The target is a GrpB family protein from an unclassified Nitrospirota bacterium, possibly one domain of it.

Target sequence: MSRDKDLDSEEIELISHKEEWSQKFTNEKELLLNVFNGYFNQIEHIGSTSVPGLDAKPIIDIAVLINDIKDVPEIIEPLSKLEYLYKGEYDLPGRHFFVKGNPRQFHLHIVDGNTEYWKQWITFREILRGNKNIRIKYQELKKNLAMRYLSDRENYTKGKSDFINTVLKENNEKSTSGL

Its site spans loops around S48, K57 and Y90 to R95, an aromatic patch at Y117, W121 and F124, and a lysine-rich helical face from R153 to K169. A 76-residue minibinder approaches it mainly through its first two helices and their connecting loop.

Starting binder: MAKVTIEEGLEEALDLARKSDNLFRESDGADEIFGAMYYEQAMKYLDDPSRYESPEDHEEFKRRFEEARRADYRRQ

The predicted pose of the binder on its target:
């Protein structure tokens, strides 16, 4: 059934974790290294596909910690040659967002050390990797919310937000500083 | 925290809530972290009566916010 809107992340179904997602990330990272050589500090697999044992939408999220965010304009064209479409900051000031594939295959997030985005992506990934109970609860929450009717989107947003914020706050309480 | 008018509160809280919706759409386990942060910030406008000149203003804000959000979800 064809629709007027593009397939996006919301419309892609959760599937069981695929071991090949790690290799997909590694292969894409190798291509990205050619573009980012001399510009970056780190490149990491983030998001739900980076967590073994977690059902996820099959879209690989990649984060790049760039040395100087002012260099991003110089890499937009090289990324377009790898078929990345630039989406701007997309509601996250200081984050440059790119998408690849139709249906979506990759999301690329470029940030520097002046925002909390890198730290938060890594922290959430490591919580889910290291705590099976939290991972299973997150998975069950996502599945239950995905099965809801469209008219109940407020409860969907609230449910996911309450869970994520609680997990992140409890992790911060275990550390002395969140700066 | 500075007080806001009902109109200022609505503008700010709805902007945050709509950004949250957008971020929840785009990724799984990545942008939704910040969608959750925006949602929490929007809820502070609903949950903190000290932001408004009177309890009556706070209740009117909440009523109008809920109405706008129902309209947002019906258009989706």
């Amino acid at each position: 059934m064809s629709r007027d809107k593009d397939l996006d992340s919301e419309e892609i179904e959760l599937i069981s974790h695929k071991e090949e997602w790690s290799q997909k990330f590694t292969n894409e990272k190798e291509l990205l290294l050619n573009v980012f050589n001399g510009y970056f500090n780190q490149i990491e697999h983030i998001g739900s596909t980076s967590v073994p044992g977690l059902d996820a939408k099959p879209i690989i999220d990649i984060a790049v910690l760039i040395n100087d965010i002012k260099d991003v304009p110089e890499i937009i064209e090289p990324l377009s040659k790898l078929e990345y479409l630039y989406k701007g900051e997309y509601d996250l000031p200081g984050r440059h967002f790119f998408v690849k594939g139709n249906p979506r295959q990759f999301h690329l997030h470029i940030v520097d050390g002046n925002t909390e985005y890198w730290k938060q992506w890594i922290t959430f990934r490591e919580i889910l990797r290291g705590n099976k109970n939290i991972r299973i609860k997150y998975q069950e929450l996502k599945k239950n919310l995905a099965m809801r009717y469209l008219s109940d989107r407020e409860n969907y947003t609230k449910g996911k937000s309450d869970f994520i914020n609680t997990v992140l706050k409890e992790n911060n309480e275990k550390s002395t500083s969140g700066l | 925290m500075a007080k806001v008018t009902i109109e200022e509160g609505l503008e700010e809280a709805l902007d945050l809530a709509r950004k949250s919706d957008n971020l929840f759409r785009e990724s799984d386990g990545a942008d939704e972290i910040f969608g959750a942060m925006y949602y929490e910030q929007a809820m502070k406008y609903l949950d903190d009566p000290s932001r408004y000149e009177s309890p009556e203003d706070h209740e009117e804000f909440k009523r109008r916010f809920e109405e706008a959000r129902r309209a947002d979800y019906r258009r989706q």

Nothing here was measured in a lab: both the structures and the effects are computed. Each variant is compared with the parent, the best design so far, and substitutions always refer to the binder.

## Variant 1: D28N/E32H

With D28N/E32H, the modelled interaction gets weaker. Binder D28 and E32 form salt bridges with target K142 and K160, respectively. The replacements keep some hydrogen bonds but neither bridge, so lost charge pairing is a likely cause.

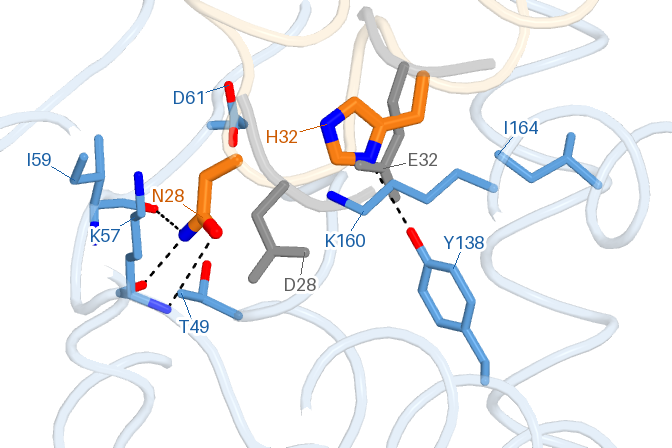
D28N/E32H near target K57, Y138 and K160, with old side chains gray, new ones orange and target residues blue. Each close-up shows one of several predicted models, with close polar atoms joined by dashes; the text goes by what most predictions agree on, which may be fewer bonds.

## Variant 2: F24M/E26F

F24M/E26F improves predicted binding and becomes the parent. The flexible methionine keeps the phenylalanine's contacts with target T157, K160 and S161, adding Y156 and a backbone hydrogen bond to K160. Binder F26 gives up polar contacts, including a salt bridge to target R104, and lies against target L7 and Y90. Better nonpolar packing may explain the gain, though either substitution could be responsible.

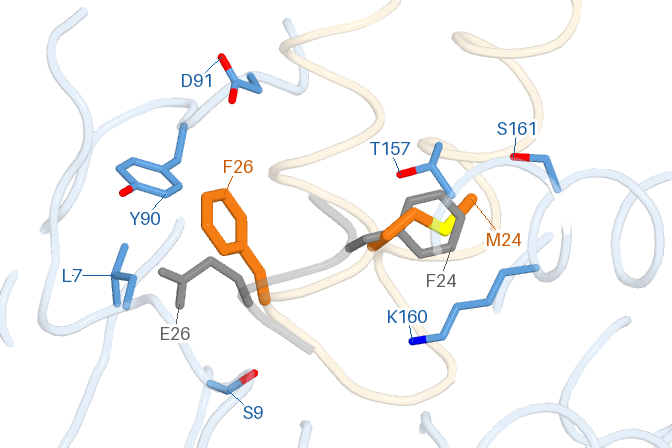
F24M/E26F with target L7, Y90, T157 and K160.

## Variant 3: R25N/D31E

R25N/D31E leaves predicted binding essentially unchanged, so the parent stays. Binder N25 loses the arginine's salt bridges to target D8 and E10 but hydrogen bonds to target K57 and Y156. Binder E31 still pairs with target R95 and also reaches R3. The gains and losses may cancel.

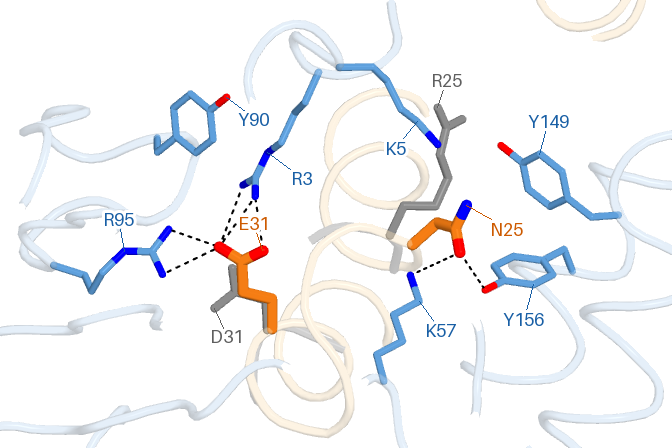
R25N/D31E with target R3, K57, R95 and Y156.

## Variant 4: L23I/G29K

L23I/G29K scores far below the parent, with no reliable placement on the target. In the parent, binder L23 touches target D91 and L92, while the backbone of binder G29 hydrogen bonds to target Y138. A lysine may not fit where glycine sat, but the isoleucine's effect cannot be separated.

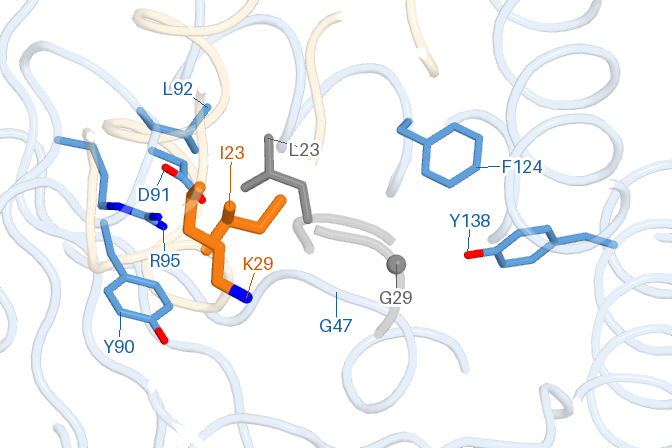
L23I/G29K laid onto the parent's pose, near target D91, L92 and Y138.

## Variant 5: D31S/G35P

D31S/G35P is computed to be highly unfavorable, and the complex becomes uncertain. Serine cannot keep the salt bridge to target R95. Binder G35 only grazes target S161, but it lies within helix 2, which proline could plausibly distort.

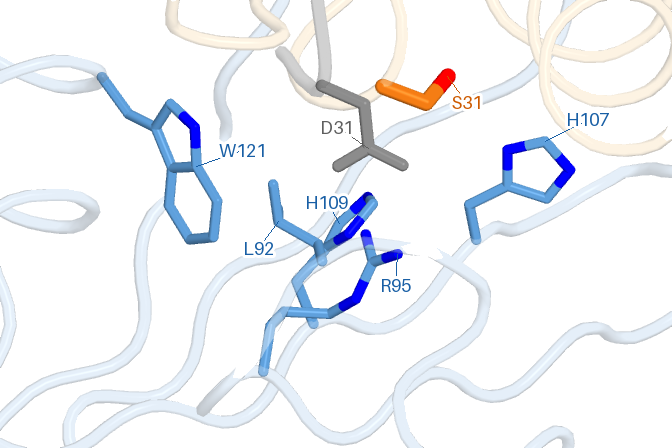
D31S near target L92, R95 and H109.

## Variant 6: D31T/Y39W

D31T/Y39W comes out behind in the prediction. Binder T31 merely brushes target R95, where aspartate made a salt bridge. Tryptophan covers the same target residues as tyrosine, T157, K158 and S161, so the missing charge is the more evident suspect.

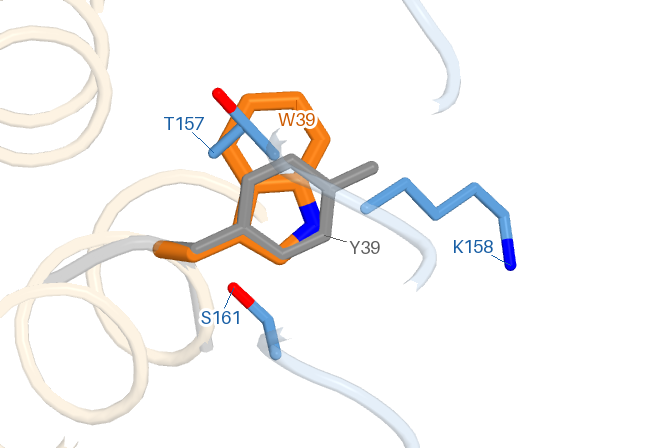
Y39W with target T157, K158 and S161.

## Variant 7: D21Y/D28Y

Predicted binding is reduced by D21Y/D28Y. Binder position 21 exchanges a hydrogen bond to target T157 for contact with target R153. Binder Y28 rests against target K57, I59 and H107, without the aspartate's bonds to S48, K57 and K142. The added aromatic surface apparently fails to replace those polar interactions.

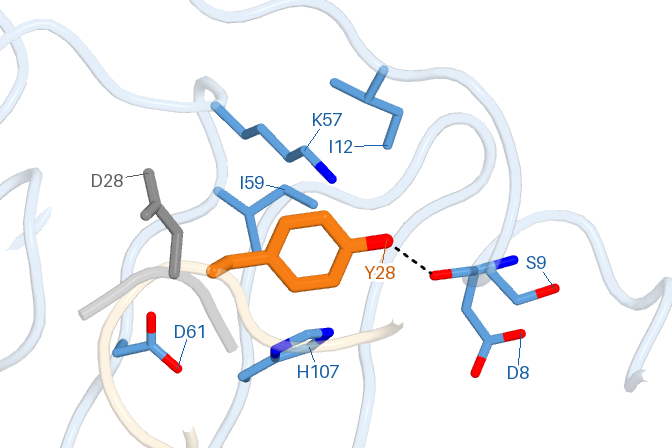
D28Y with target K57, I59 and H107.

## Variant 8: L23Q/Y39F

The modelled interaction weakens with L23Q/Y39F. Glutamine trades the leucine's contacts with target D91 and L92 for a hydrogen bond to the target Y90 backbone. Phenylalanine keeps the tyrosine's neighbors despite lacking its hydroxyl. The contacts do not settle which change is costly.

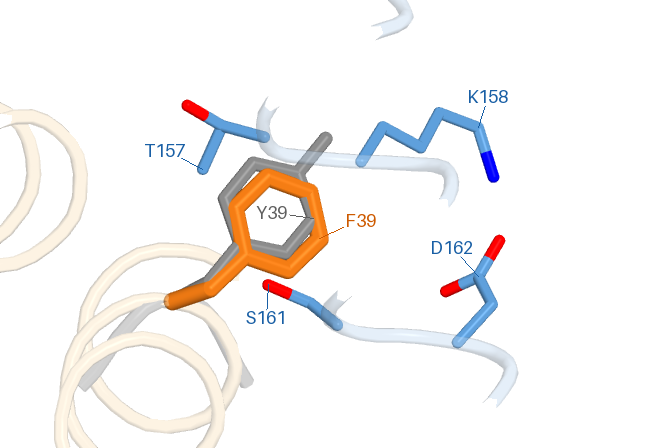
Y39F with target T157, K158 and S161.

## Variant 9: D28P/F34K

D28P/F34K falls far behind, and the prediction finds no convincing arrangement. Proline removes both the carboxylate and the backbone NH at a heavily hydrogen-bonded binder position. Lysine brings a charge where phenylalanine sat against target L92, Y117, Q120 and W121. Either could be disruptive.

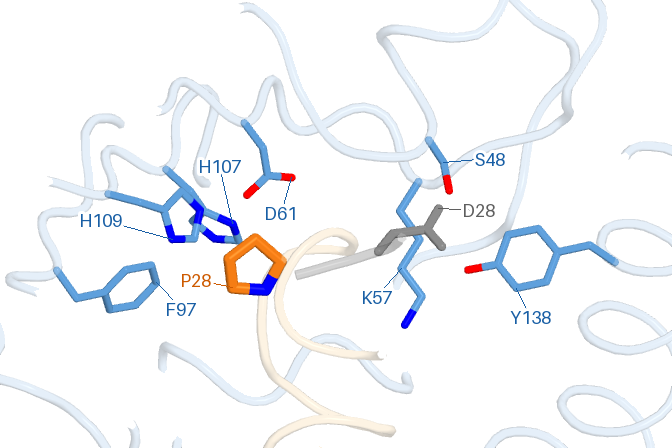
D28P laid onto the parent's pose, near target S48 and K57.

## Variant 10: L23A/F34Q

L23A/F34Q scores above the parent and replaces it, with F24M/E26F retained. Alanine withdraws from target D91 and L92 and makes no lasting contact. Binder Q34 stays against target L92 and Y117 while adding hydrogen bonds to Q120 and W121, suggesting that this patch welcomes a neutral polar group. Binder R25 also shifts, gaining a salt bridge to target E11 and losing one to D8. Neither substitution can be credited alone.

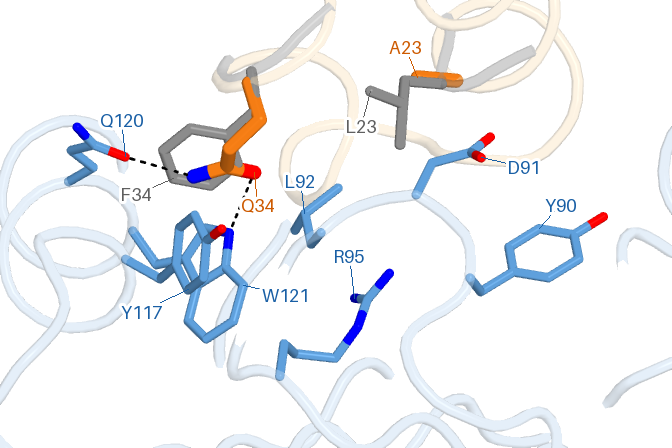
L23A/F34Q with target D91, L92, Y117, Q120 and W121.

## Variant 11: Q34R/D72S

Q34R/D72S is computed to be unfavorable. Arginine still contacts target L92 and Y117 but lacks the glutamine's hydrogen bonds to Q120 and W121. Binder D72, in helix 3, had only a glancing contact with target R153, which serine loses, so position 34 seems the likelier cause.

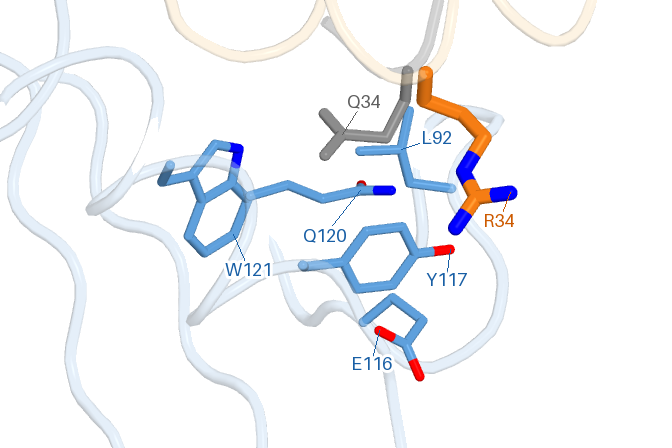
Q34R with target L92, Y117, Q120 and W121.

## Variant 12: D28M/A36L

With D28M/A36L, predicted binding drops sharply and no dependable binding mode remains. Methionine cannot reproduce the aspartate's side-chain bonds to target S48 and K142. Binder A36 sits close against target S161 and I164, where leucine may be too large.

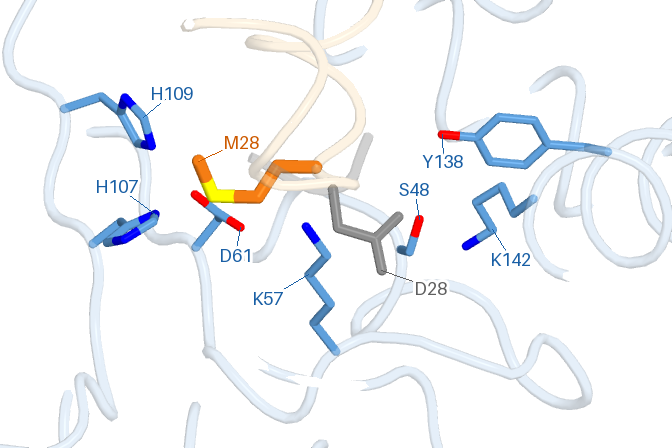
D28M laid onto the parent's pose, near target S48, K57 and K142.

## Variant 13: Q34R/E40D

Q34R/E40D scores below the parent. Arginine again forfeits the hydrogen bonds to target Q120 and W121, reinforcing the suspicion against it. Binder D40 hydrogen bonds to target N165 but loses the glutamate's salt bridge to K169, probably because it is shorter.

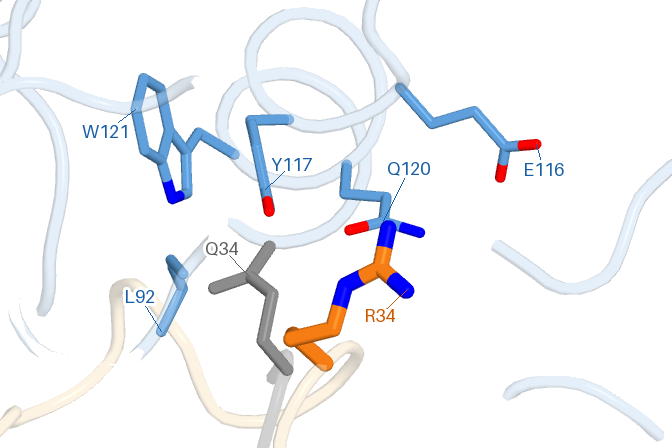
Q34R beside target Y117, Q120 and W121.

## Variant 14: D28T/A30K

The modelled interaction gets much weaker with D28T/A30K, leaving the binder's position unresolved. Threonine has no charge to pair with target K142. Binder A30 nestles against target D61 and hydrogen bonds through its backbone to target W121. Lysine could in principle pair with D61, but may lack room.

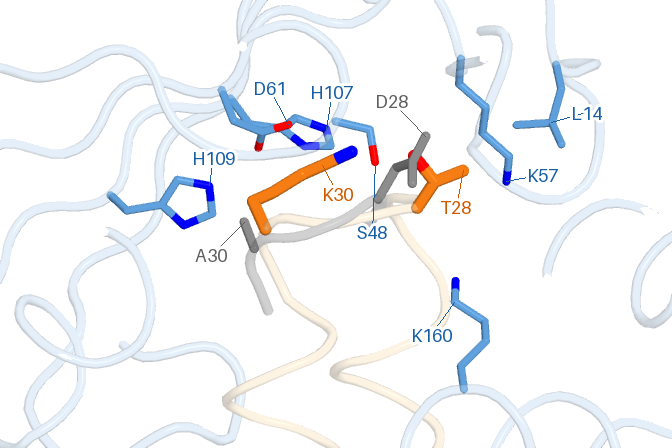
D28T/A30K near target S48, K57 and D61.

## Variant 15: E40W/Q76W

E40W/Q76W reduces predicted binding. Binder W40 hydrogen bonds to target D162 and touches N165, but the salt bridge to K169 is gone. Binder position 76 has no consistent target contact before or after, which points tentatively to that lost bridge.

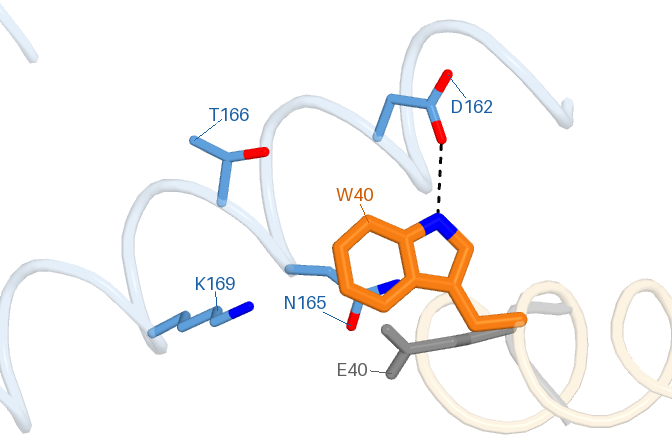
E40W with target D162, N165 and K169.

## What the predictions favor

The best design is variant 10, carrying L23A/F24M/E26F/F34Q. It scores far above the start, with a confidently predicted interface.

Final binder: MAKVTIEEGLEEALDLARKSDNAMRFSDGADEIQGAMYYEQAMKYLDDPSRYESPEDHEEFKRRFEEARRADYRRQ

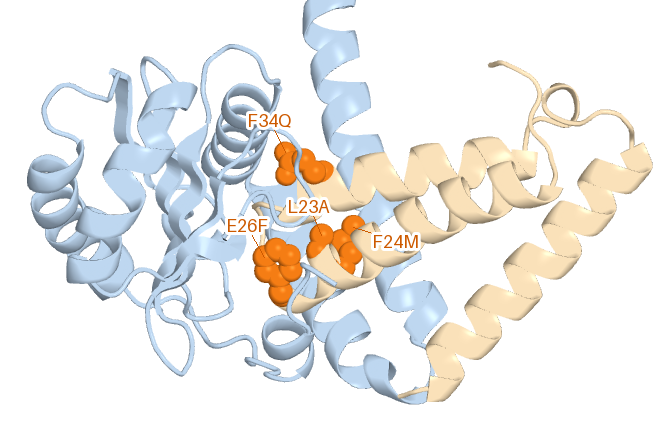
The final complex, with the target pale blue, the binder pale orange and side chains that differ from the start as orange spheres.

Because substitutions came in pairs, preferences at single positions are inferences. The clearest is for aspartate at binder position 28, engaging target S48, K57 and K142: every variant replacing it comes out behind. The predictions also favor acidic binder residues at 31, 32 and 40, facing target R95, K160 and K169. Either acid appears workable at 31, while 40 seems to need glutamate's reach.

Around these charges, the favored binder has methionine at 24 against target Y156 to S161, and phenylalanine at 26 against target L7, Y90, F97 and H107. Binder I33 and Q34 cover the target's W121 patch, combining nonpolar contact with neutral hydrogen bonding, and binder Y39 lies along target T157, K158 and S161. Binder position 23 can be as small as alanine.

The predictions argue against removing those acids, placing a positive charge at binder position 34, putting proline in the connecting loop or helix 2, or enlarging binder G29, A30 and A36.